The target is a Mur ligase domain-containing protein from Nocardioides sp.

Target sequence: MEGSDVAAGLSARPVRPPLTPFRQIVDWLAAEAPVHADGDPTTLITGISLNSTRIVPGDLYAALPGAFTHGAEFARQALASGAVAVLTDSVGATMVPTGTPVAVVDAPRPLLGSLAAKI

Starting minibinder: SEEEKRKLRELIEIIKELYDYLDKYRGKMSKEEILEKVAKRYDKALKLFAGDEDLLYRFQYAFYVIAADYLFP

This is the structural model for those sequences.
Amino acid sequence: MEGSDVAAGLSARPVRPPLTPFRQIVDWLAAEAPVHADGDPTTLITGISLNSTRIVPGDLYAALPGAFTHGAEFARQALASGAVAVLTDSVGATMVPTGTPVAVVDAPRPLLGSLAAKI
Amino acid sequence: SEEEKRKLRELIEIIKELYDYLDKYRGKMSKEEILEKVAKRYDKALKLFAGDEDLLYRFQYAFYVIAADYLFP
Repeated sequence: MEGSDVAAGLSARPVRPPLTPFRQIVDWLAAEAPVHADGDPTTLITGISLNSTRIVPGDLYAALPGAFTHGAEFARQALASGAVAVLTDSVGATMVPTGTPVAVVDAPRPLLGSLAAKI
Repeated sequence: SEEEKRKLRELIEIIKELYDYLDKYRGKMSKEEILEKVAKRYDKALKLFAGDEDLLYRFQYAFYVIAADYLFP
């Protein structure tokens, strides 16, 4: 059984994730906070990653501000690794390549848990 | 189903509580100390969802997402 404590030690990804359109992600975010979004709303999301070095194809990359760098500085790397959309703040939005589906909220981090539970 | 929706809402509520706890102590305690303080709530939630493979996956994944900074260097 791959959905147990072993999954926690092996990168806990859903075994059979539903394909979630980007517009659904935006709708879930909008229920919690003001959101601005751009890009193809039909883009399909299969998971979330906060770490640009742990991207799985289909991921929403959550690009968060950090103490010394902004996670959006690594958006190109995340996209090259298979991320299909970005969730970030207004600062990070300026760093996301044109044409990338992007959702912008003031504070992405407190929203990630509920978002992850819904995917 | 309505029961499944209710359980998902309960799961999300627990995740929000865990997030609030992690956030409250961010930068104020060591990562190990913070994780010790959340461990009881985490274990209780694992037991609550143990009978439902899908909810267990959702809970563990959501916790991994909110606690990533504490779980990885």

All structures and binding effects described here are computed predictions; none has been measured.

## Mutant 1: positions 11 and 53

Leu11→Phe with Glu53→Leu ranks worse than the starting binder, which remains the running best. Binder Leu11, in helix 1, only grazes target Ala117, and Glu53, in helix 3, has no lasting partner. The mutant cannot be placed reliably on the target, and such sparse contacts do not explain why.

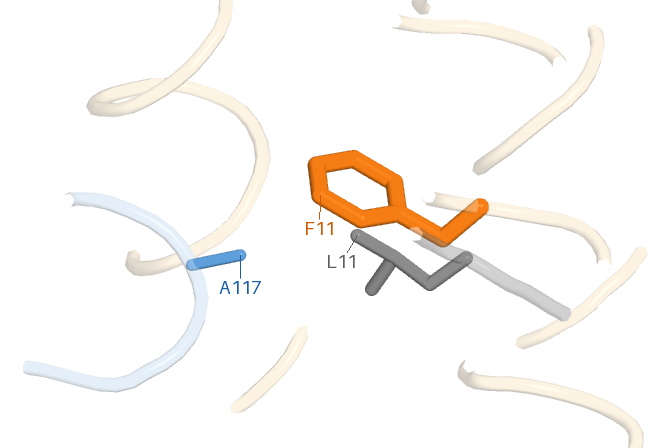
Leu11→Phe near target Ala117, with the old side chain gray, the new one orange and the target's residues blue. Each close-up shows one of several predicted models, with close polar atoms joined by dashes; the text goes by what most predictions agree on, which may be fewer bonds.

## Mutant 2: position 62

Ala62→Met is expected to be a weaker binder and is dropped. The binder's alanine, in helix 3, rests against target Ala116 and Ala117. With methionine the binding mode becomes uncertain, suggesting that this close approach leaves little room for a long side chain.

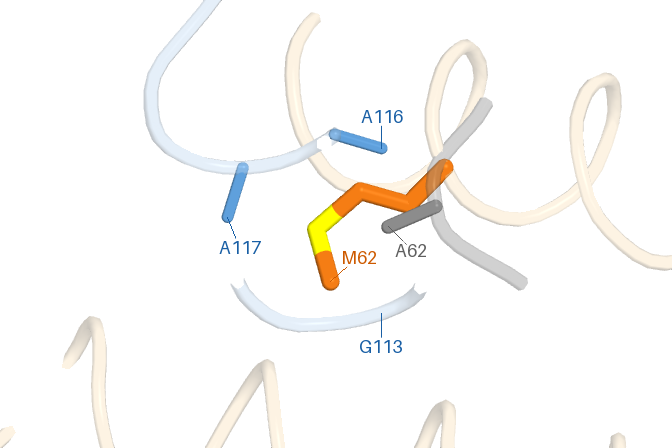
Ala62→Met beside target Gly113, Ala116 and Ala117.

## Mutant 3: positions 15 and 61

With Ile15→Leu and Tyr61→Arg, predicted affinity is lower, so neither is kept. Binder Ile15 covers target Gly113, while Tyr61 lies against target Pro14 and Ala116 and hydrogen-bonds to the backbone of Ile48. No dependable pose emerges. Either the altered branching or the lost ring could be responsible.

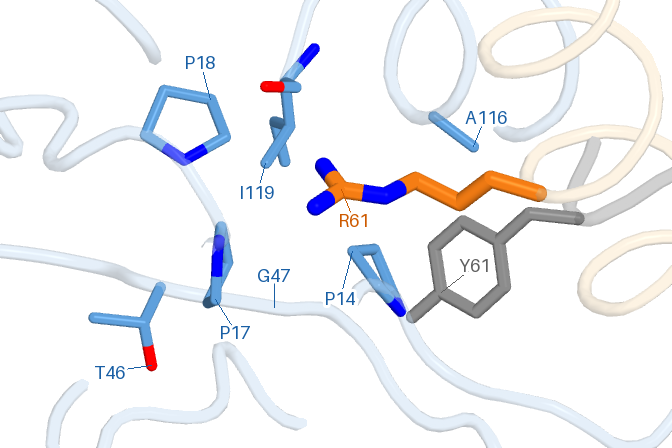
Tyr61→Arg with target residues including Pro14, Ala116 and Ile119.

## Mutant 4: positions 19 and 58

Tyr19→Trp plus Arg58→Tyr is computed to be unfavorable and is set aside. Binder Tyr19 leans on target Arg109 and Pro110, and Arg58 hydrogen-bonds to the target backbone at Ala117 and Lys118. The new complex is poorly defined. Tryptophan may be too bulky, or tyrosine may be unable to reproduce arginine's bonds.

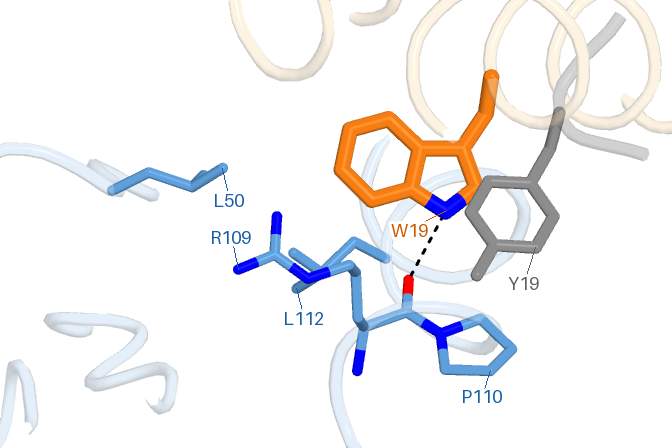
Tyr19→Trp near target Leu50, Arg109, Pro110 and Leu112.

## Mutant 5: position 65

Val65→Phe ranks worse, leaving the starting design in place. The binder's valine nestles against target Leu112 and Ala116, whereas phenylalanine yields no trustworthy placement. Both are nonpolar, so size or shape is the likely problem.

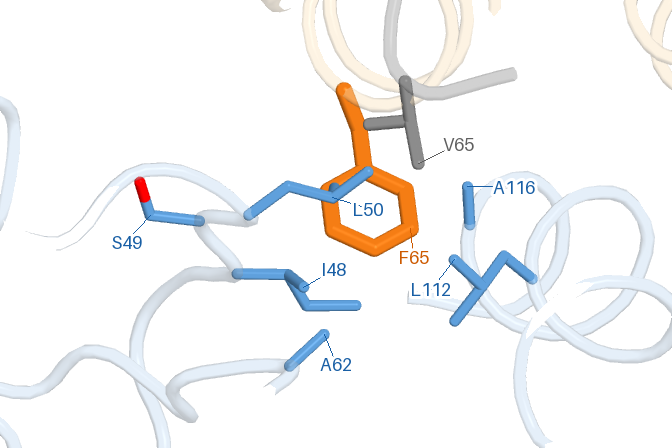
Val65→Phe among target residues including Leu50, Leu112 and Ala116.

## Mutant 6: positions 8 and 61

Leu8→Phe with Tyr61→Lys is expected to be a stronger binder and becomes the running best. Where binder Leu8 only brushed target Ala117, Phe8 lies against target Lys118, whose long carbon stem can support a ring. As the pose shifts, Lys61 gives up tyrosine's contacts with target Pro14 and Ile48, but stays against Ala116 and hydrogen-bonds to its backbone. The credit cannot be divided between the edits.

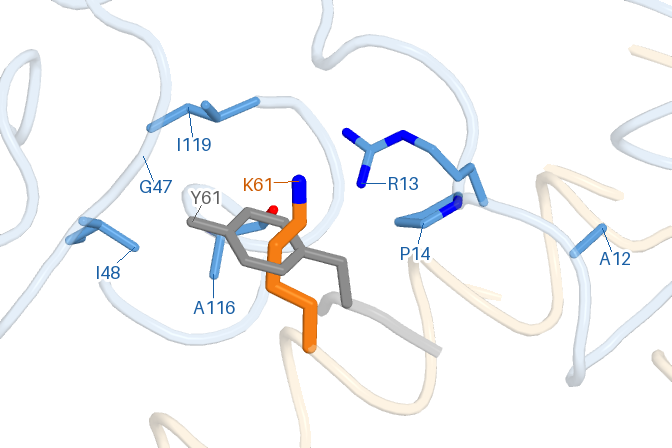
Tyr61→Lys with target residues including Pro14, Ile48 and Ala116.

## Mutant 7: positions 8 and 12

Predicted affinity is far lower with Phe8→Tyr and Ile12→Phe, and both are discarded. In the running best, both binder residues touch target Lys118, and Ile12 also meets Ser114. The mutant's orientation is unresolved; adding a hydroxyl and a ring on adjacent helical turns may crowd this patch.

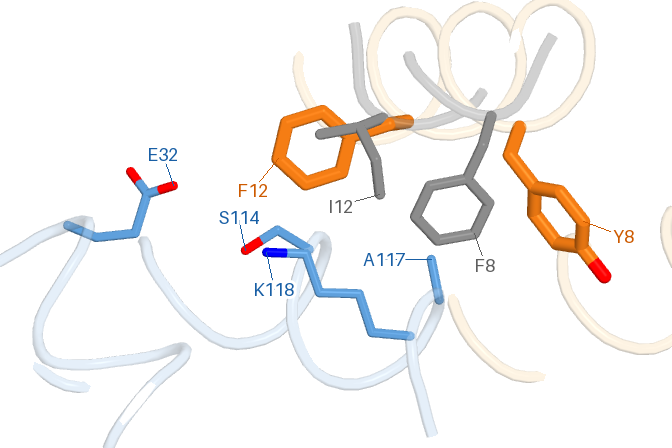
Ile12→Phe and Phe8→Tyr near target Glu32, Ser114, Ala117 and Lys118.

## Mutant 8: positions 15 and 58

Ile15→Gln with Arg58→Ile ranks far worse and is not kept. No convincing complex forms in the prediction. Glutamine brings a polar amide to the binder's contact with target Gly113. Isoleucine might mimic Arg58's packing on target Ala117, but its side chain cannot hydrogen-bond to the backbone there. Either change could be costly.

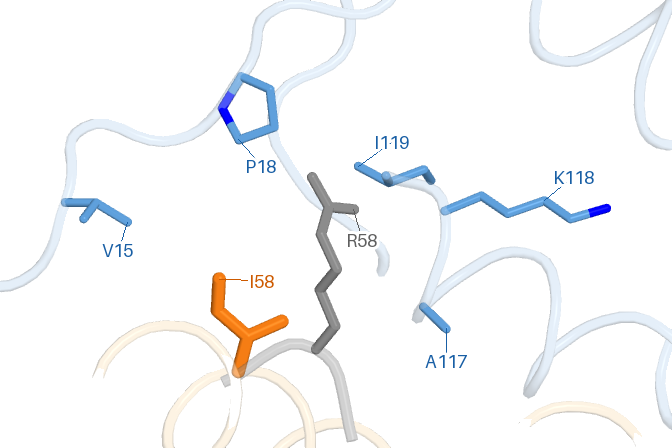
Arg58→Ile, laid onto the earlier design's pose, near target Ala117, Lys118 and Ile119.

## Mutant 9: positions 8 and 64

Phe8→Trp plus Tyr64→Trp is computed to be strongly unfavorable, so the running best stands. Binder Phe8 rests on target Lys118, while Tyr64 only skims target Arg54. Larger rings offer more surface but need more room, which may be why this mutant finds no clear position.

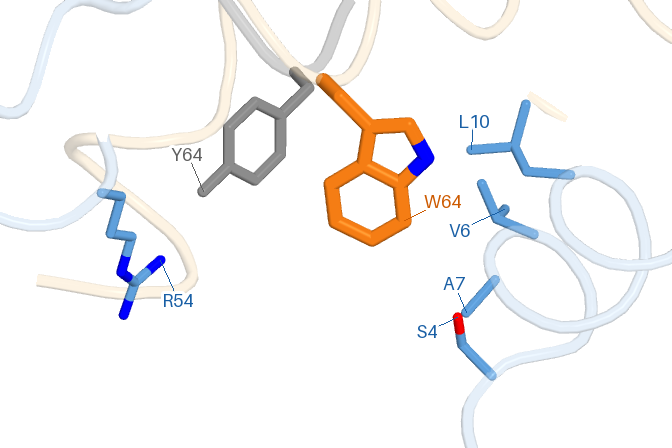
Tyr64→Trp with target residues including Val6, Leu10 and Arg54.

## Mutant 10: positions 11 and 58

Leu11→Lys with Arg58→Asn is expected to be a much weaker binder and is rejected. Its placement is unreliable. Lysine puts a charge where binder Leu11 grazed target Ala117, and asparagine may be too short to reach the target backbone as Arg58 does. Arg58 looks valuable, though each replacement so far has come with a second edit.

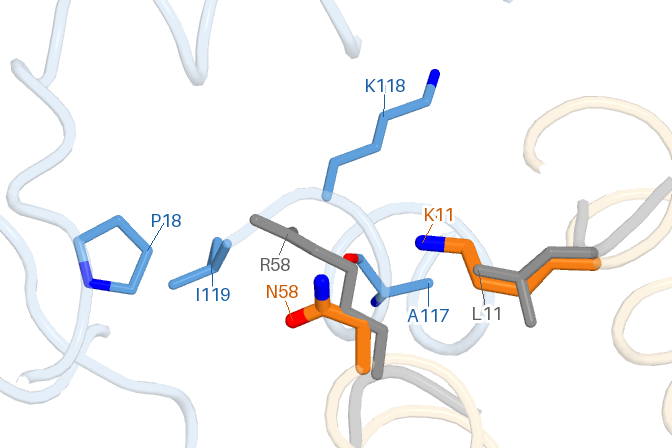
Arg58→Asn and Leu11→Lys, laid onto the earlier design's pose, near target Ala117 and Lys118.

## Mutant 11: position 69

Asp69→Leu ranks far better and joins Phe8 and Lys61 in the new running best. The binder's aspartate, in helix 3, formed a salt bridge with target Arg109. Leucine instead packs against target Leu50, Arg109 and Leu112. The pose shifts, bringing binder Ile66 onto target Gly113 and moving binder Arg26 away from the like charge of target Arg109.

Exposed salt bridges often contribute little because water competes for both partners. Covering this largely nonpolar patch is probably worth more.

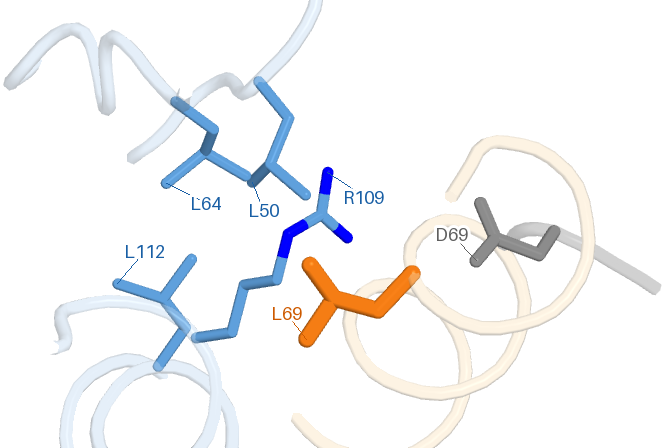
Asp69→Leu, with the old binder laid onto the new pose, near target Leu50, Leu64, Arg109 and Leu112.

## Mutant 12: position 52

Asp52→Asn leaves predicted affinity about the same and is not adopted. This binder loop position makes no persistent target contact before or after, so removing its charge appears to matter little.

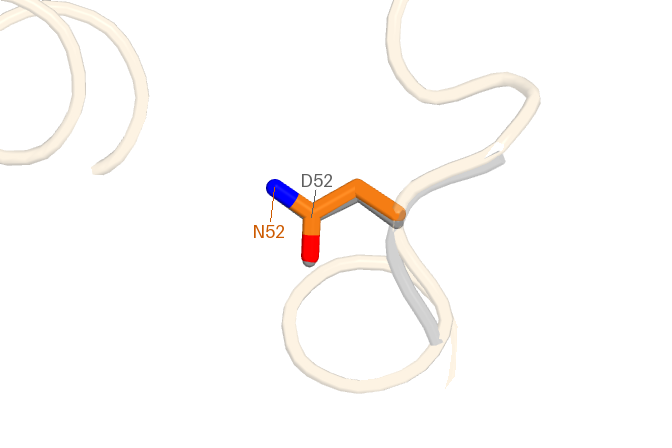
Asp52→Asn, with no target residue close enough to be drawn.

## Mutant 13: position 61

Lys61→Pro is computed to be highly unfavorable and is dropped. In the shifted pose, binder Lys61 only lightly touches target Ala116 and Ile119, yet proline leaves the binding mode undetermined. Proline lacks the backbone NH that helices rely on, so it probably distorts helix 3, which carries much of the interface.

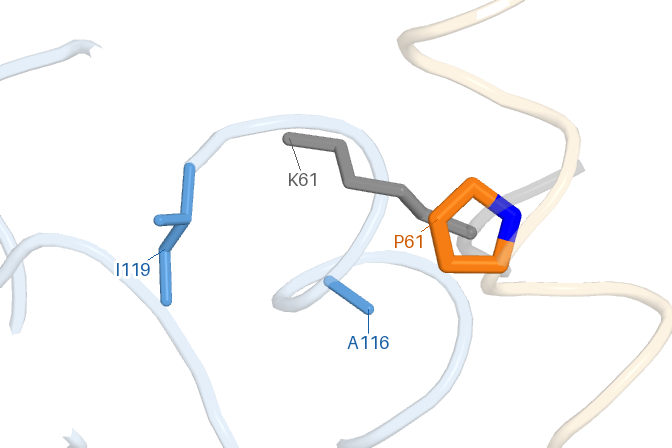
Lys61→Pro, laid onto the earlier design's pose, near target Ala116 and Ile119.

## Mutant 14: positions 12 and 69

With Ile12→Ser and Leu69→Lys, predicted affinity is much lower, and the running best is unchanged. There is no credible pose to inspect. Serine offers less surface than binder Ile12 to target Ser114 and Lys118, while lysine would put a positive charge by target Arg109 and the neighboring leucines. Either could account for the loss.

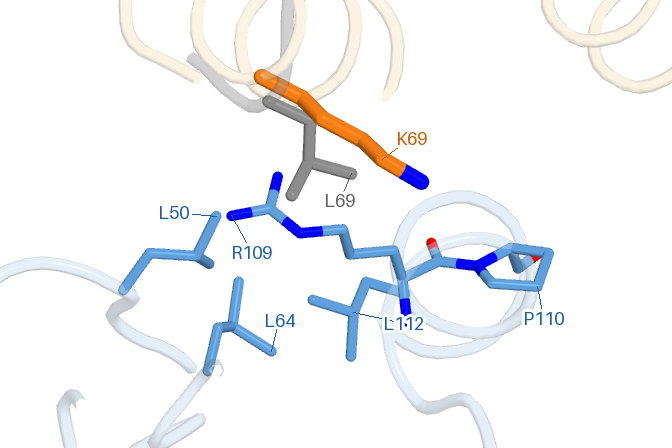
Leu69→Lys, laid onto the earlier design's pose, near target Leu50, Arg109 and Leu112.

## Mutant 15: positions 65 and 70

Val65→Ile with Tyr70→Phe ranks worse and is not carried forward. Binder Val65 now touches target Leu50, Leu112 and Ala116. Isoleucine keeps Leu112 but trades the others for Ile48, as the pose shifts and binder Lys61 settles on target Ala116. Binder position 70 stays free of steady contacts. As with Val65→Phe, extra bulk is the likelier cause, though the pairing leaves doubt.

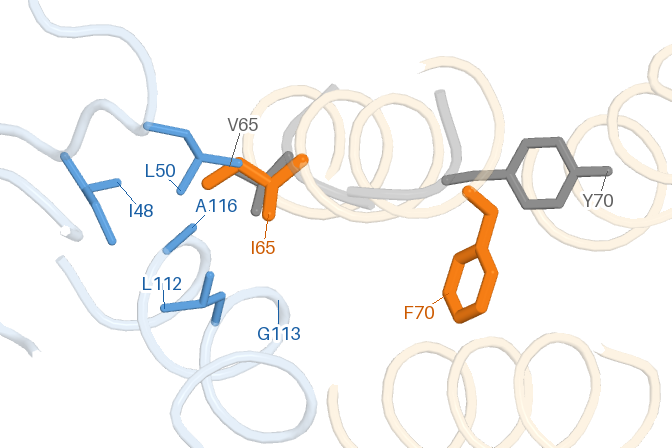
Val65→Ile and Tyr70→Phe with target Ile48, Leu50, Leu112, Gly113 and Ala116.

## Mutant 16: position 13

Glu13→Lys is computed to be roughly neutral, so the glutamate stays. Neither side chain at this binder helix 1 position engages the target consistently, which probably explains why reversing the charge is tolerated.

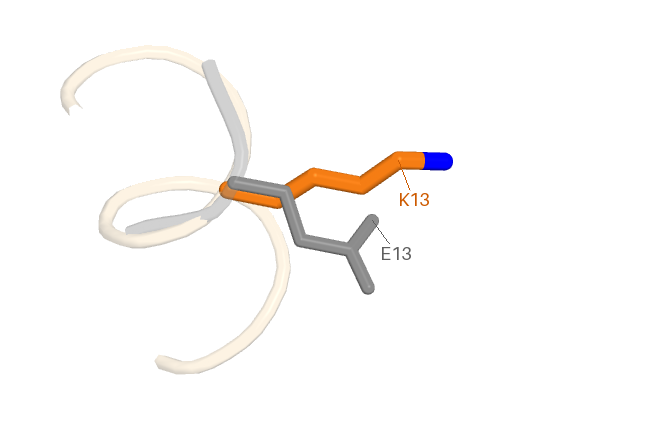
Glu13→Lys, with no target residue near enough to appear.

## Mutant 17: position 19

Tyr19→Met is expected to be a far weaker binder and is discarded. Methionine keeps the binder's contact with target Pro110 but loses Arg109. The pose shifts: binder Ala62 and Ile66 leave target Gly113, and binder Arg26 again approaches target Arg109. A new hydrogen bond from binder Lys61 to the backbone of target Ile119 does not compensate. Tyrosine's flat ring appears to steady the whole arrangement.

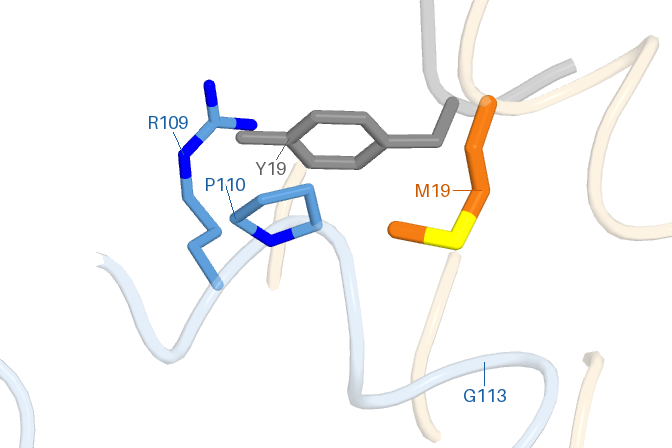
Tyr19→Met beside target Arg109, Pro110 and Gly113.

## What the target wants

The best design overall is mutant 11, carrying Leu8→Phe, Tyr61→Lys and Asp69→Leu. It ranks far better than the start and has a confidently predicted interface.

Final sequence: SEEEKRKFRELIEIIKELYDYLDKYRGKMSKEEILEKVAKRYDKALKLFAGDEDLLYRFQKAFYVIAALYLFP

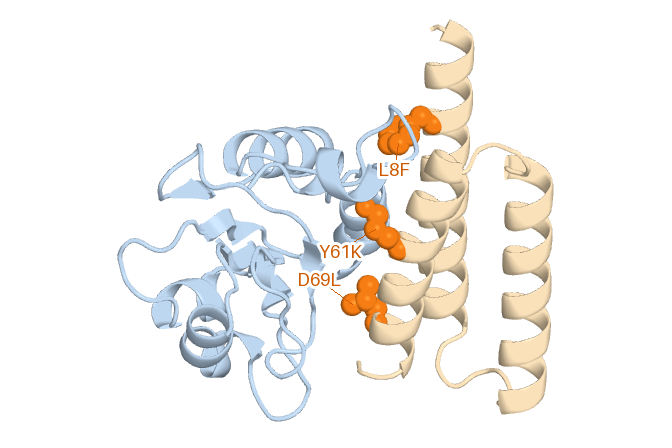
The final complex, with the target pale blue, the binder pale orange and side chains that differ from the start as orange spheres.

The predictions favor closely fitted, mostly nonpolar contacts from binder helices 1 and 3 along the target helix spanning Arg109 to Lys118. The clearest gain comes from leucine at binder position 69, covering target Leu50, Arg109 and Leu112. Nearby, small side chains are preferred at binder Ala62 and Val65, while Ala62, Ile15 and Ile66 gather around target Gly113.

In binder helix 1, the predictions favor tyrosine at 19 against target Arg109 and Pro110. With less certainty, since the edits were paired, they favor Phe8 and Ile12 against target Lys118. The polar anchors are binder Arg58, bonding to the target backbone at Ala117 and Lys118, and binder Lys16, whose salt bridge with target Glu32 is never tested.

The computed outcomes argue against added bulk at binder positions 62 and 65, charge at 69, a flexible chain in place of the ring at 19, and proline at 61 in helix 3. Charge changes away from the interface, at 13 and 52, make little predicted difference.